User: The target is the SH3 domain of dog tight junction protein ZO-3.

Target sequence: GDSFYIRTHFELEASPPSGLGFTRGDVFHVLDTLCPGPGPSGARGTHWLAVRMGRDLREQERGIIPNQSRAEQLA

Starting nanobody, numbered sequentially: QVQLVESGGGLVQAGGSLRLSCAASGFLDSRSSTGWYRQAPGKQRELVAAIFSGGLELYADFVEGRFTISRGNAKNTVYLQMNSLSVEDTAVYYCATLIEVEEGHRDMYWGQGTQVTVSS

Modelled complex:
């Protein structure tokens, strides 16, 4: 399936166990845009399954990050 | 097997420009990610710039807008345009490409390097 890369434009604290934190300029490899969100409802459409990319181009930790729409609300 | 060959290095005066090329002997499609790294004598190899599948670009802070990474019209070439060079940019420059060889399996391929020397 298709995947894509994004660069973050704000900072967010990690939300364990699955929510990845980041600072401005981090790069993520988005794997799944239909991922359930955090919390008891698990609502879809707010988060992406993604992997943080290192400067060595290798994949690091996997988790969820806010999608474009949710990120705009949090910014 | 993918082989990467860097070219375009050489001697240049401070303030000058060079364009590095990374040519692959195999297929490099838009799903590959390619980075340029550099290593000066006695220092660790450091990322200079990367271009990810889909075209997202990443630059090291020290680049300060002076360099541009791009893909060539042919799908087997990645370029690094380096402008406003200074002595601190003197290093061997390497390209490296991360290619998915099987689902979930990615291999990193490195070139042999090209020397960039900036004189004052």
């Amino acid at each position: 399936g298709d995947s894509f890369y994004i660069r973050t434009h704000f900072e967010l604290e990690a939300s364990p166990p699955s929510g990845l934190g980041f600072t401005r300029g981090d790069v993520f490899h988005v794997l799944d845009t239909l991922c359930p969100g955090p919390g008891p409802s698990g609502a879809r459409g707010t988060h992406w399954l993604a992997v943080r990319m290192g400067r060595d181009l290798r994949e690091q930790e996997r988790g969820i990050i806010p999608n474009q729409s949710r990120a705009e609300q949090l910014a | 097997q993918v082989q990467l060959v860097e070219s375009g290095g050489g001697l240049v005066q401070a303030g000058g420009s060079l364009r590095l090329s990374c040519a692959a002997s195999g297929f490099l499609d838009s799903r590959s990610s390619t980075g340029w790294y550099r290593q000066a004598p006695g220092k660790q190899r450091e990322l200079v710039a990367a271009i990810f599948s889909g075209g997202l670009e990443l630059y090291a802070d020290f680049v300060e807008g002076r360099f541009t990474i791009s893909r060539g019209n042919a799908k087997n070439t990645v370029y690094l345009q380096m402008n406003s060079l200074s002595v601190e940019d003197t290093a061997v420059y390497y390209c490296a490409t991360l290619i998915e060889v099987e689902e979930g399996h990615r291999d990193m391929y490195w070139g042999q390097g090209t020397q960039v020397t900036v004189s004052s």

All structures and binding outcomes here are computed predictions for the nanobody and target together, not measurements. What does the binder mutation M108Q do?

Model: M108Q is predicted to weaken binding relative to the start, which remains our reference. It replaces a hydrophobic CDR3 side chain with a polar amide. Neither design has a reliable placement on the target, so contacts cannot explain the loss.

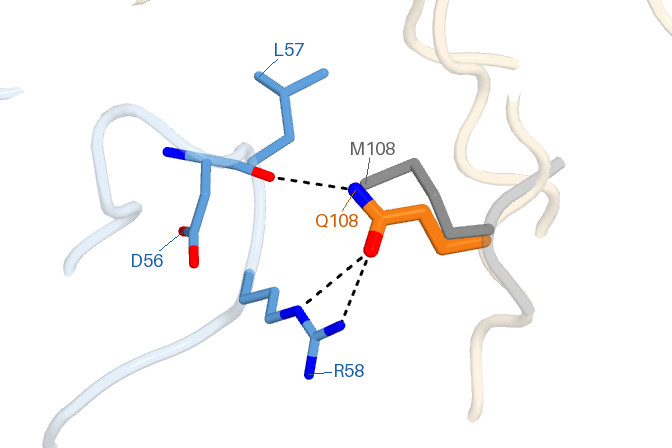
M108Q with target D56, L57 and R58, showing the old side chain in gray, the new one in orange and target residues in blue. In every panel, a dashed line is a polar contact in that particular model; the description keeps to bonds found in a majority of the models.

User: What about S53V with L98H?

Model: The pair is expected to hurt. CDR2 trades a hydroxyl for a branched hydrocarbon, while CDR3 trades leucine for a polar ring. The binding geometry stays uncertain, and neither mutation can be singled out.

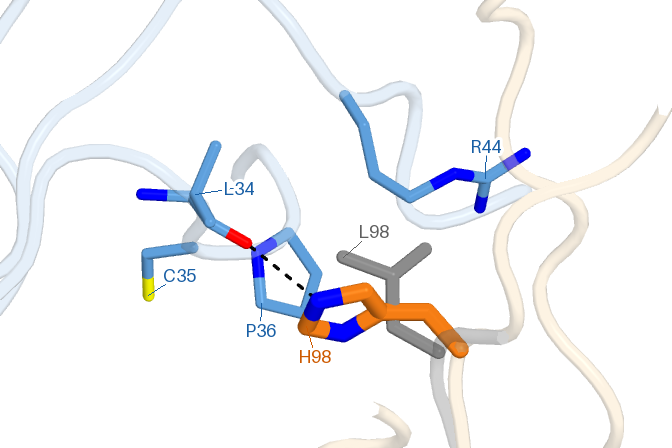
L98H with target L34, C35, P36 and R44, the old binder superimposed on the new pose.

User: And G35M with S53L?

Model: Together they give a predicted loss. Both add hydrophobic bulk, in CDR1 and CDR2 respectively, but without a dependable model of either complex the cause is unclear.

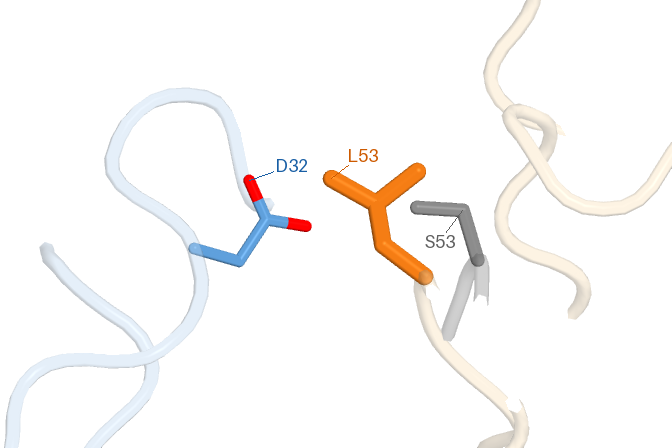
S53L with target D32, the old binder superimposed on the new pose.

User: How does S33R fare?

Model: S33R is predicted to strengthen binding, and this variant becomes the reference. With serine at this CDR1 position, the nanobody has no convincing placement; with arginine, it does. R33 forms a salt bridge with target E59, hydrogen bonds to target Y5 and the backbone of L57, and rests against target M53 and L57. Arginine probably suits this spot because its long stem can cover hydrophobic surface while its charged tip reaches polar partners.

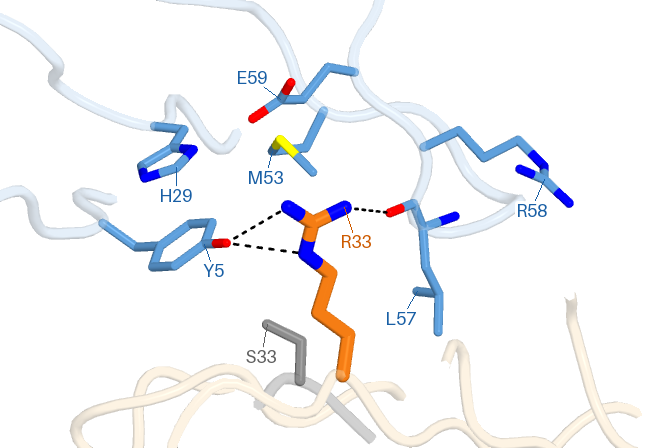
S33R with target Y5, H29, M53, L57, R58 and E59.

User: With R33 in place, what does G35M do?

Model: It causes a large predicted loss. Binder G35 in CDR1 only grazes target L57, and with methionine the complex is no longer well defined. Glycine has no side chain, so it may leave room that the target or neighboring binder residues need.

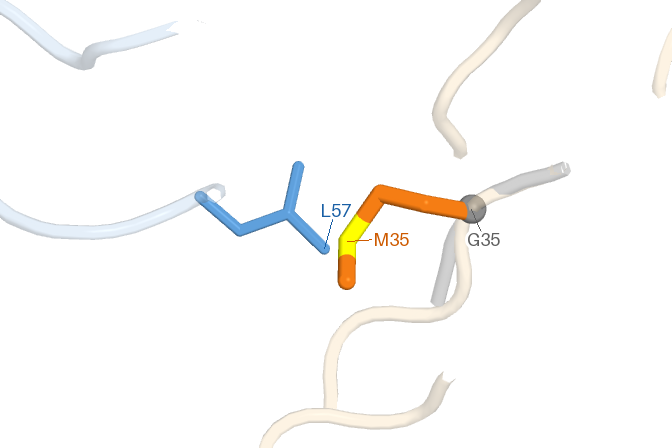
G35M with target L57, the variant overlaid on the reference pose.

User: What happens with L56M in the binder's CDR2?

Model: Predicted binding is essentially unchanged, so the reference keeps leucine. Both side chains lie against Y5, I6, R7 and V27 on the target's strands. Methionine is similar in size and also hydrophobic, and apparently does the same job.

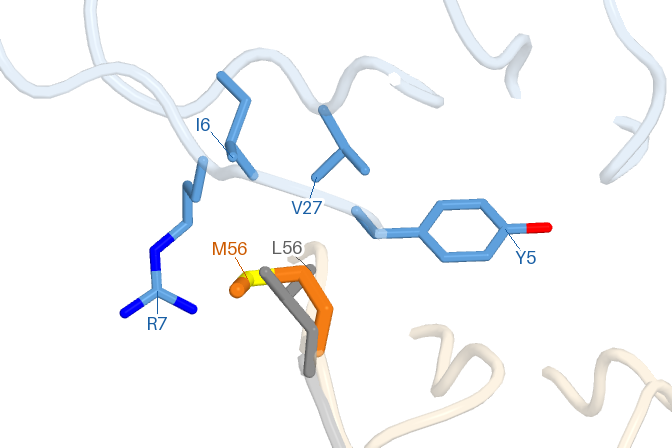
L56M with target Y5, I6, R7 and V27.

User: And L98Y?

Model: L98Y is expected to hurt. Binder L98 in CDR3 sits against the target loop at L57 and R58, whereas the tyrosine variant cannot be placed reliably. A larger, rigid ring may fit this loop less well than leucine does.

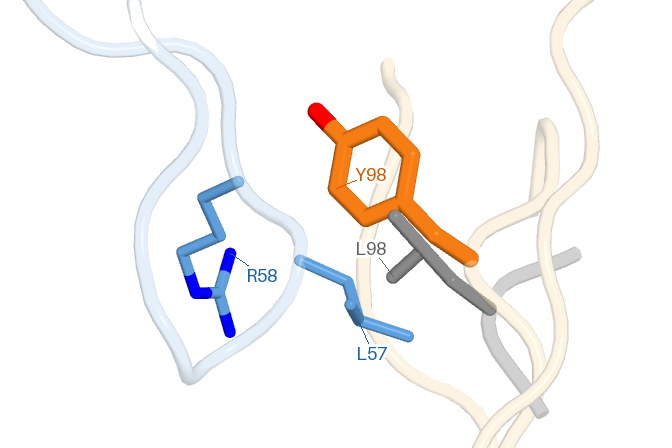
L98Y with target L57 and R58.

User: What does D107N do?

Model: It is predicted to weaken binding. Binder D107 in CDR3 makes only marginal contact with target R58, yet the neutral amide leaves the pose uncertain. The negative charge may help near that arginine or support the shape of CDR3; the contact alone does not settle it.

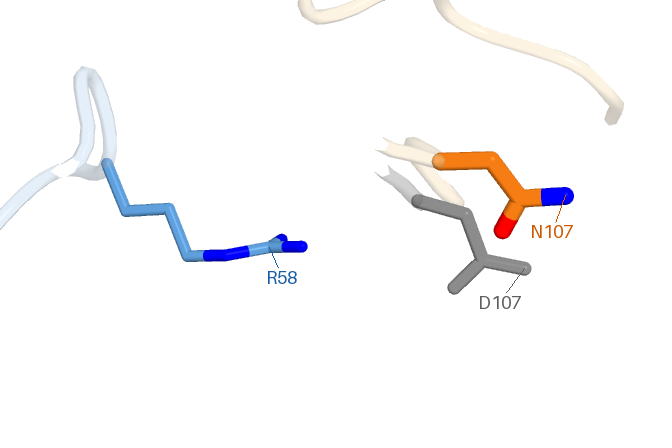
D107N with target R58.

User: How about S53P?

Model: S53P is a predicted gain and joins R33 in the reference. Serine and proline both contact target Y5, so no new partner explains the result. Proline restricts the backbone and may hold CDR2 in a suitable shape, with its ring against the tyrosine.

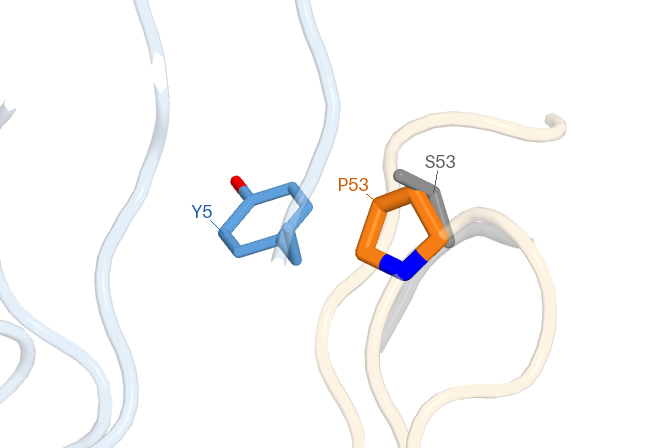
S53P with target Y5.

User: What about R33G with L56F?

Model: This variant is expected to hurt binding. G33 loses the arginine's salt bridge and hydrogen bonds and merely brushes target L57. F56 keeps target Y5 and I6 but loses R7 and V27. Elsewhere, binder F52 gains contact with target L57, and binder E57 forms a salt bridge with target R7, apparently without making up the difference. Either mutation could contribute.

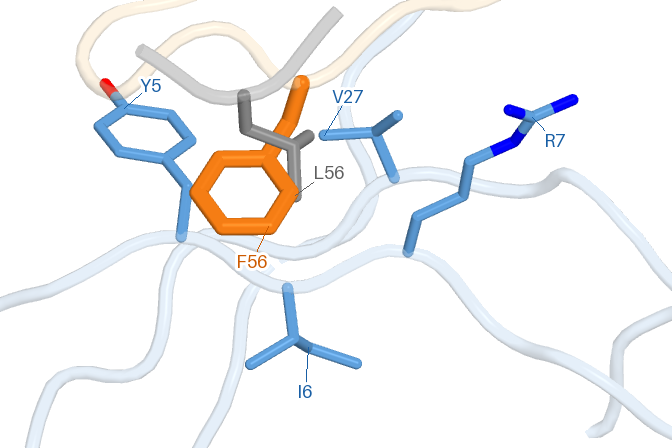
L56F with target Y5, I6, R7 and V27.

User: And L56D with L58I?

Model: The predicted loss is large. In the reference, binder L56 covers the target's strand patch and its CDR2 neighbor L58 meets target V27; the variant has no trustworthy pose. Burying aspartate's charge there could be costly, but isoleucine's different branching may also matter.

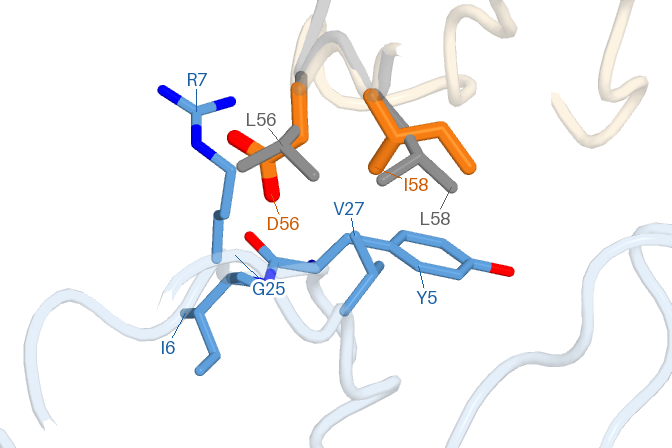
L56D and L58I with target Y5, I6, R7, G25 and V27, the variant overlaid on the reference pose.

User: What does R106Y do?

Model: It is predicted to be about neutral and is not carried forward. Both residues at this CDR3 position hydrogen bond to target R58 through their own backbone, which probably explains why such different side chains are tolerated.

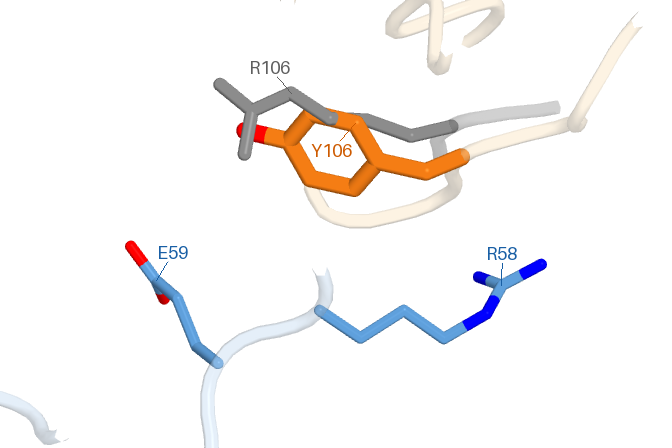
R106Y with target R58 and E59.

User: How does G35N with L98Y fare?

Model: The pair is predicted to weaken binding greatly. Binder G35 and L98 both lie near target L57, and enlarging both leaves the complex unresolved, possibly through crowding. L98Y alone is already unfavorable against an earlier reference, while the share due to G35N is not isolated.

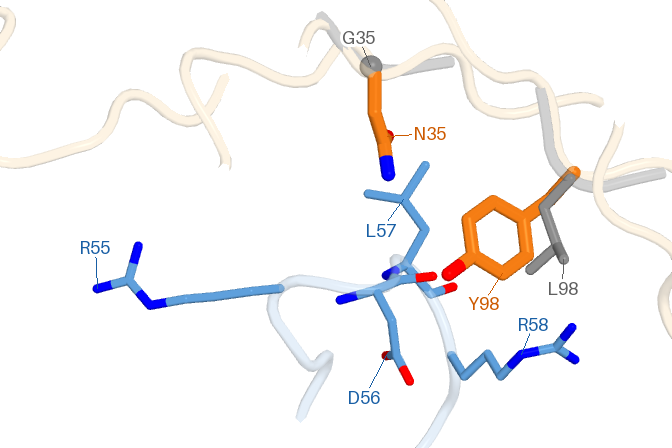
G35N and L98Y with target R55, D56, L57 and R58, the variant overlaid on the reference pose.

User: What about F52I?

Model: F52I is expected to hurt badly. Binder F52 in CDR2 nestles against target Y5, V27 and M53, and with isoleucine no credible arrangement emerges. Both residues are hydrophobic, so the reach and flat face of the aromatic ring seem to be what this patch needs.

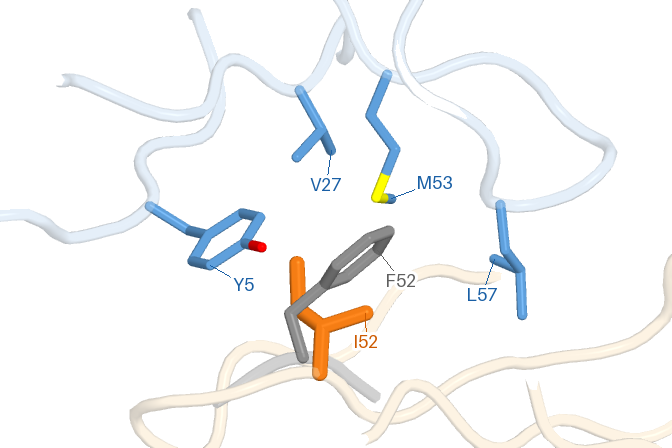
F52I with target Y5, V27, M53 and L57.

User: And R33W with P53Y?

Model: They give a large predicted loss. Tryptophan cannot reproduce the salt bridge from binder R33 to target E59, and tyrosine replaces the compact proline beside target Y5. The variant's placement is too uncertain to read new contacts, so lost charge, added bulk and a looser CDR2 all remain possible causes.

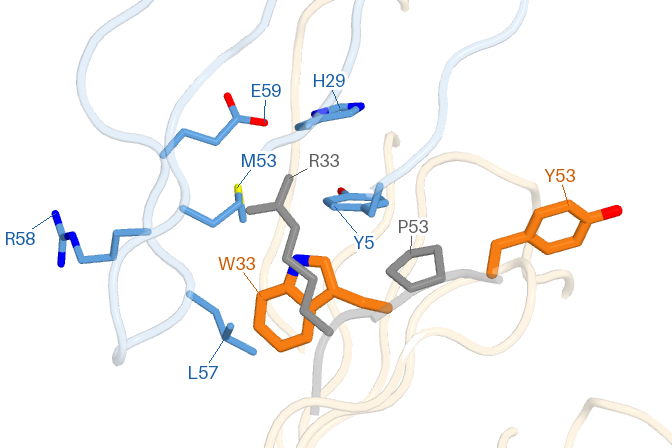
R33W and P53Y with target Y5, H29, M53, L57, R58 and E59.

User: What does R33T do?

Model: It is predicted to weaken binding. Threonine only skims target Y5 and L57, giving up the hydrogen bonds, the E59 salt bridge and the M53 contact. Binder A50 and F52 pick up target L57, while binder L98 loses target R58. As a single mutation, it supports the inference that arginine's length and charged tip matter here.

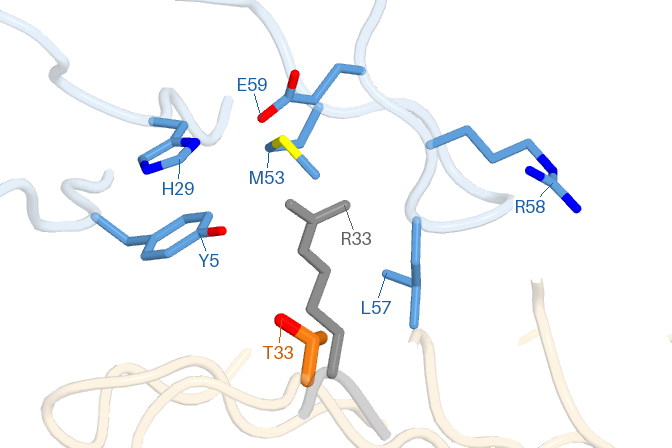
R33T with target Y5, H29, M53, L57, R58 and E59.

User: How about L56T with R106L?

Model: The pair is expected to help and becomes the reference. T56 retains leucine's contacts with target Y5, I6, R7 and V27 and adds a hydrogen bond to the Y5 backbone. Threonine offers both a methyl group for packing and a hydroxyl for an exposed strand backbone. L106 keeps its own backbone hydrogen bond to target R58. The added bond is a plausible cause, but neither mutation is assessed alone.

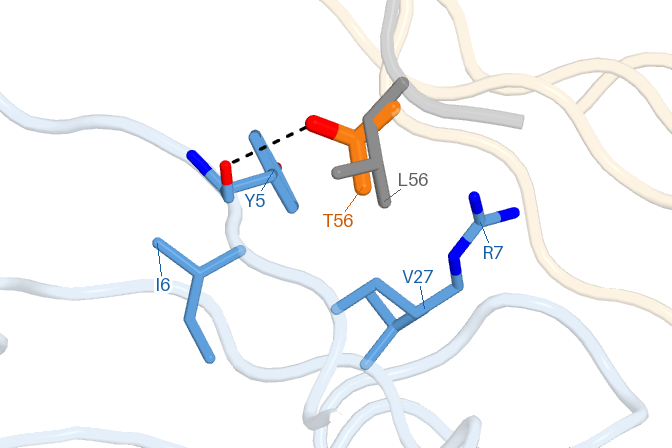
L56T with target Y5, I6, R7 and V27.

User: Which design is best overall?

Model: The variant carrying S33R, S53P, L56T and R106L. It is predicted to bind far better than the start, with moderate confidence in its modeled interface.

Its sequence: QVQLVESGGGLVQAGGSLRLSCAASGFLDSRSRTGWYRQAPGKQRELVAAIFPGGTELYADFVEGRFTISRGNAKNTVYLQMNSLSVEDTAVYYCATLIEVEEGHLDMYWGQGTQVTVSS

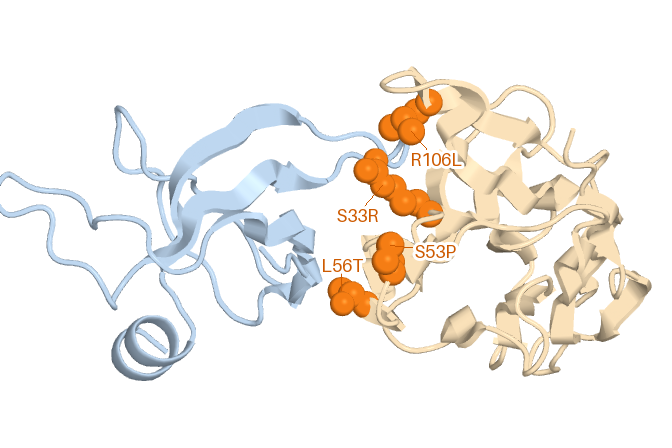
The whole final complex, with the target pale blue, the binder pale orange and side chains that differ from the start as orange spheres.

User: What does this target want from a binder?

Model: The predictions favor covering both the strand patch around target Y5 and V27 and the loop from R55 to E59. At binder position 33 they favor arginine, which in the final model reaches target M53, L57 and E59, though its earlier hydrogen bond to Y5 is absent.

Against the strands, they favor aromatic F52, compact P53 and a residue at 56 that preserves packing, with threonine also able to bond to the backbone. Binder E57 pairs with target R7, and binder L58 covers target V27.

Against the loop, they favor hydrophobic L98 and M108 beside target L57, and acidic D107. The binder's framework residues Y37 and L47 meet target R55, though no variant probes them, and position 106 accepts varied side chains.

The predictions argue against bulk at binder position 35, a short residue at 33, tyrosine at 98 and removing the ring at 52. Aspartate at 56 also looks risky, although that evidence comes only from a paired mutation.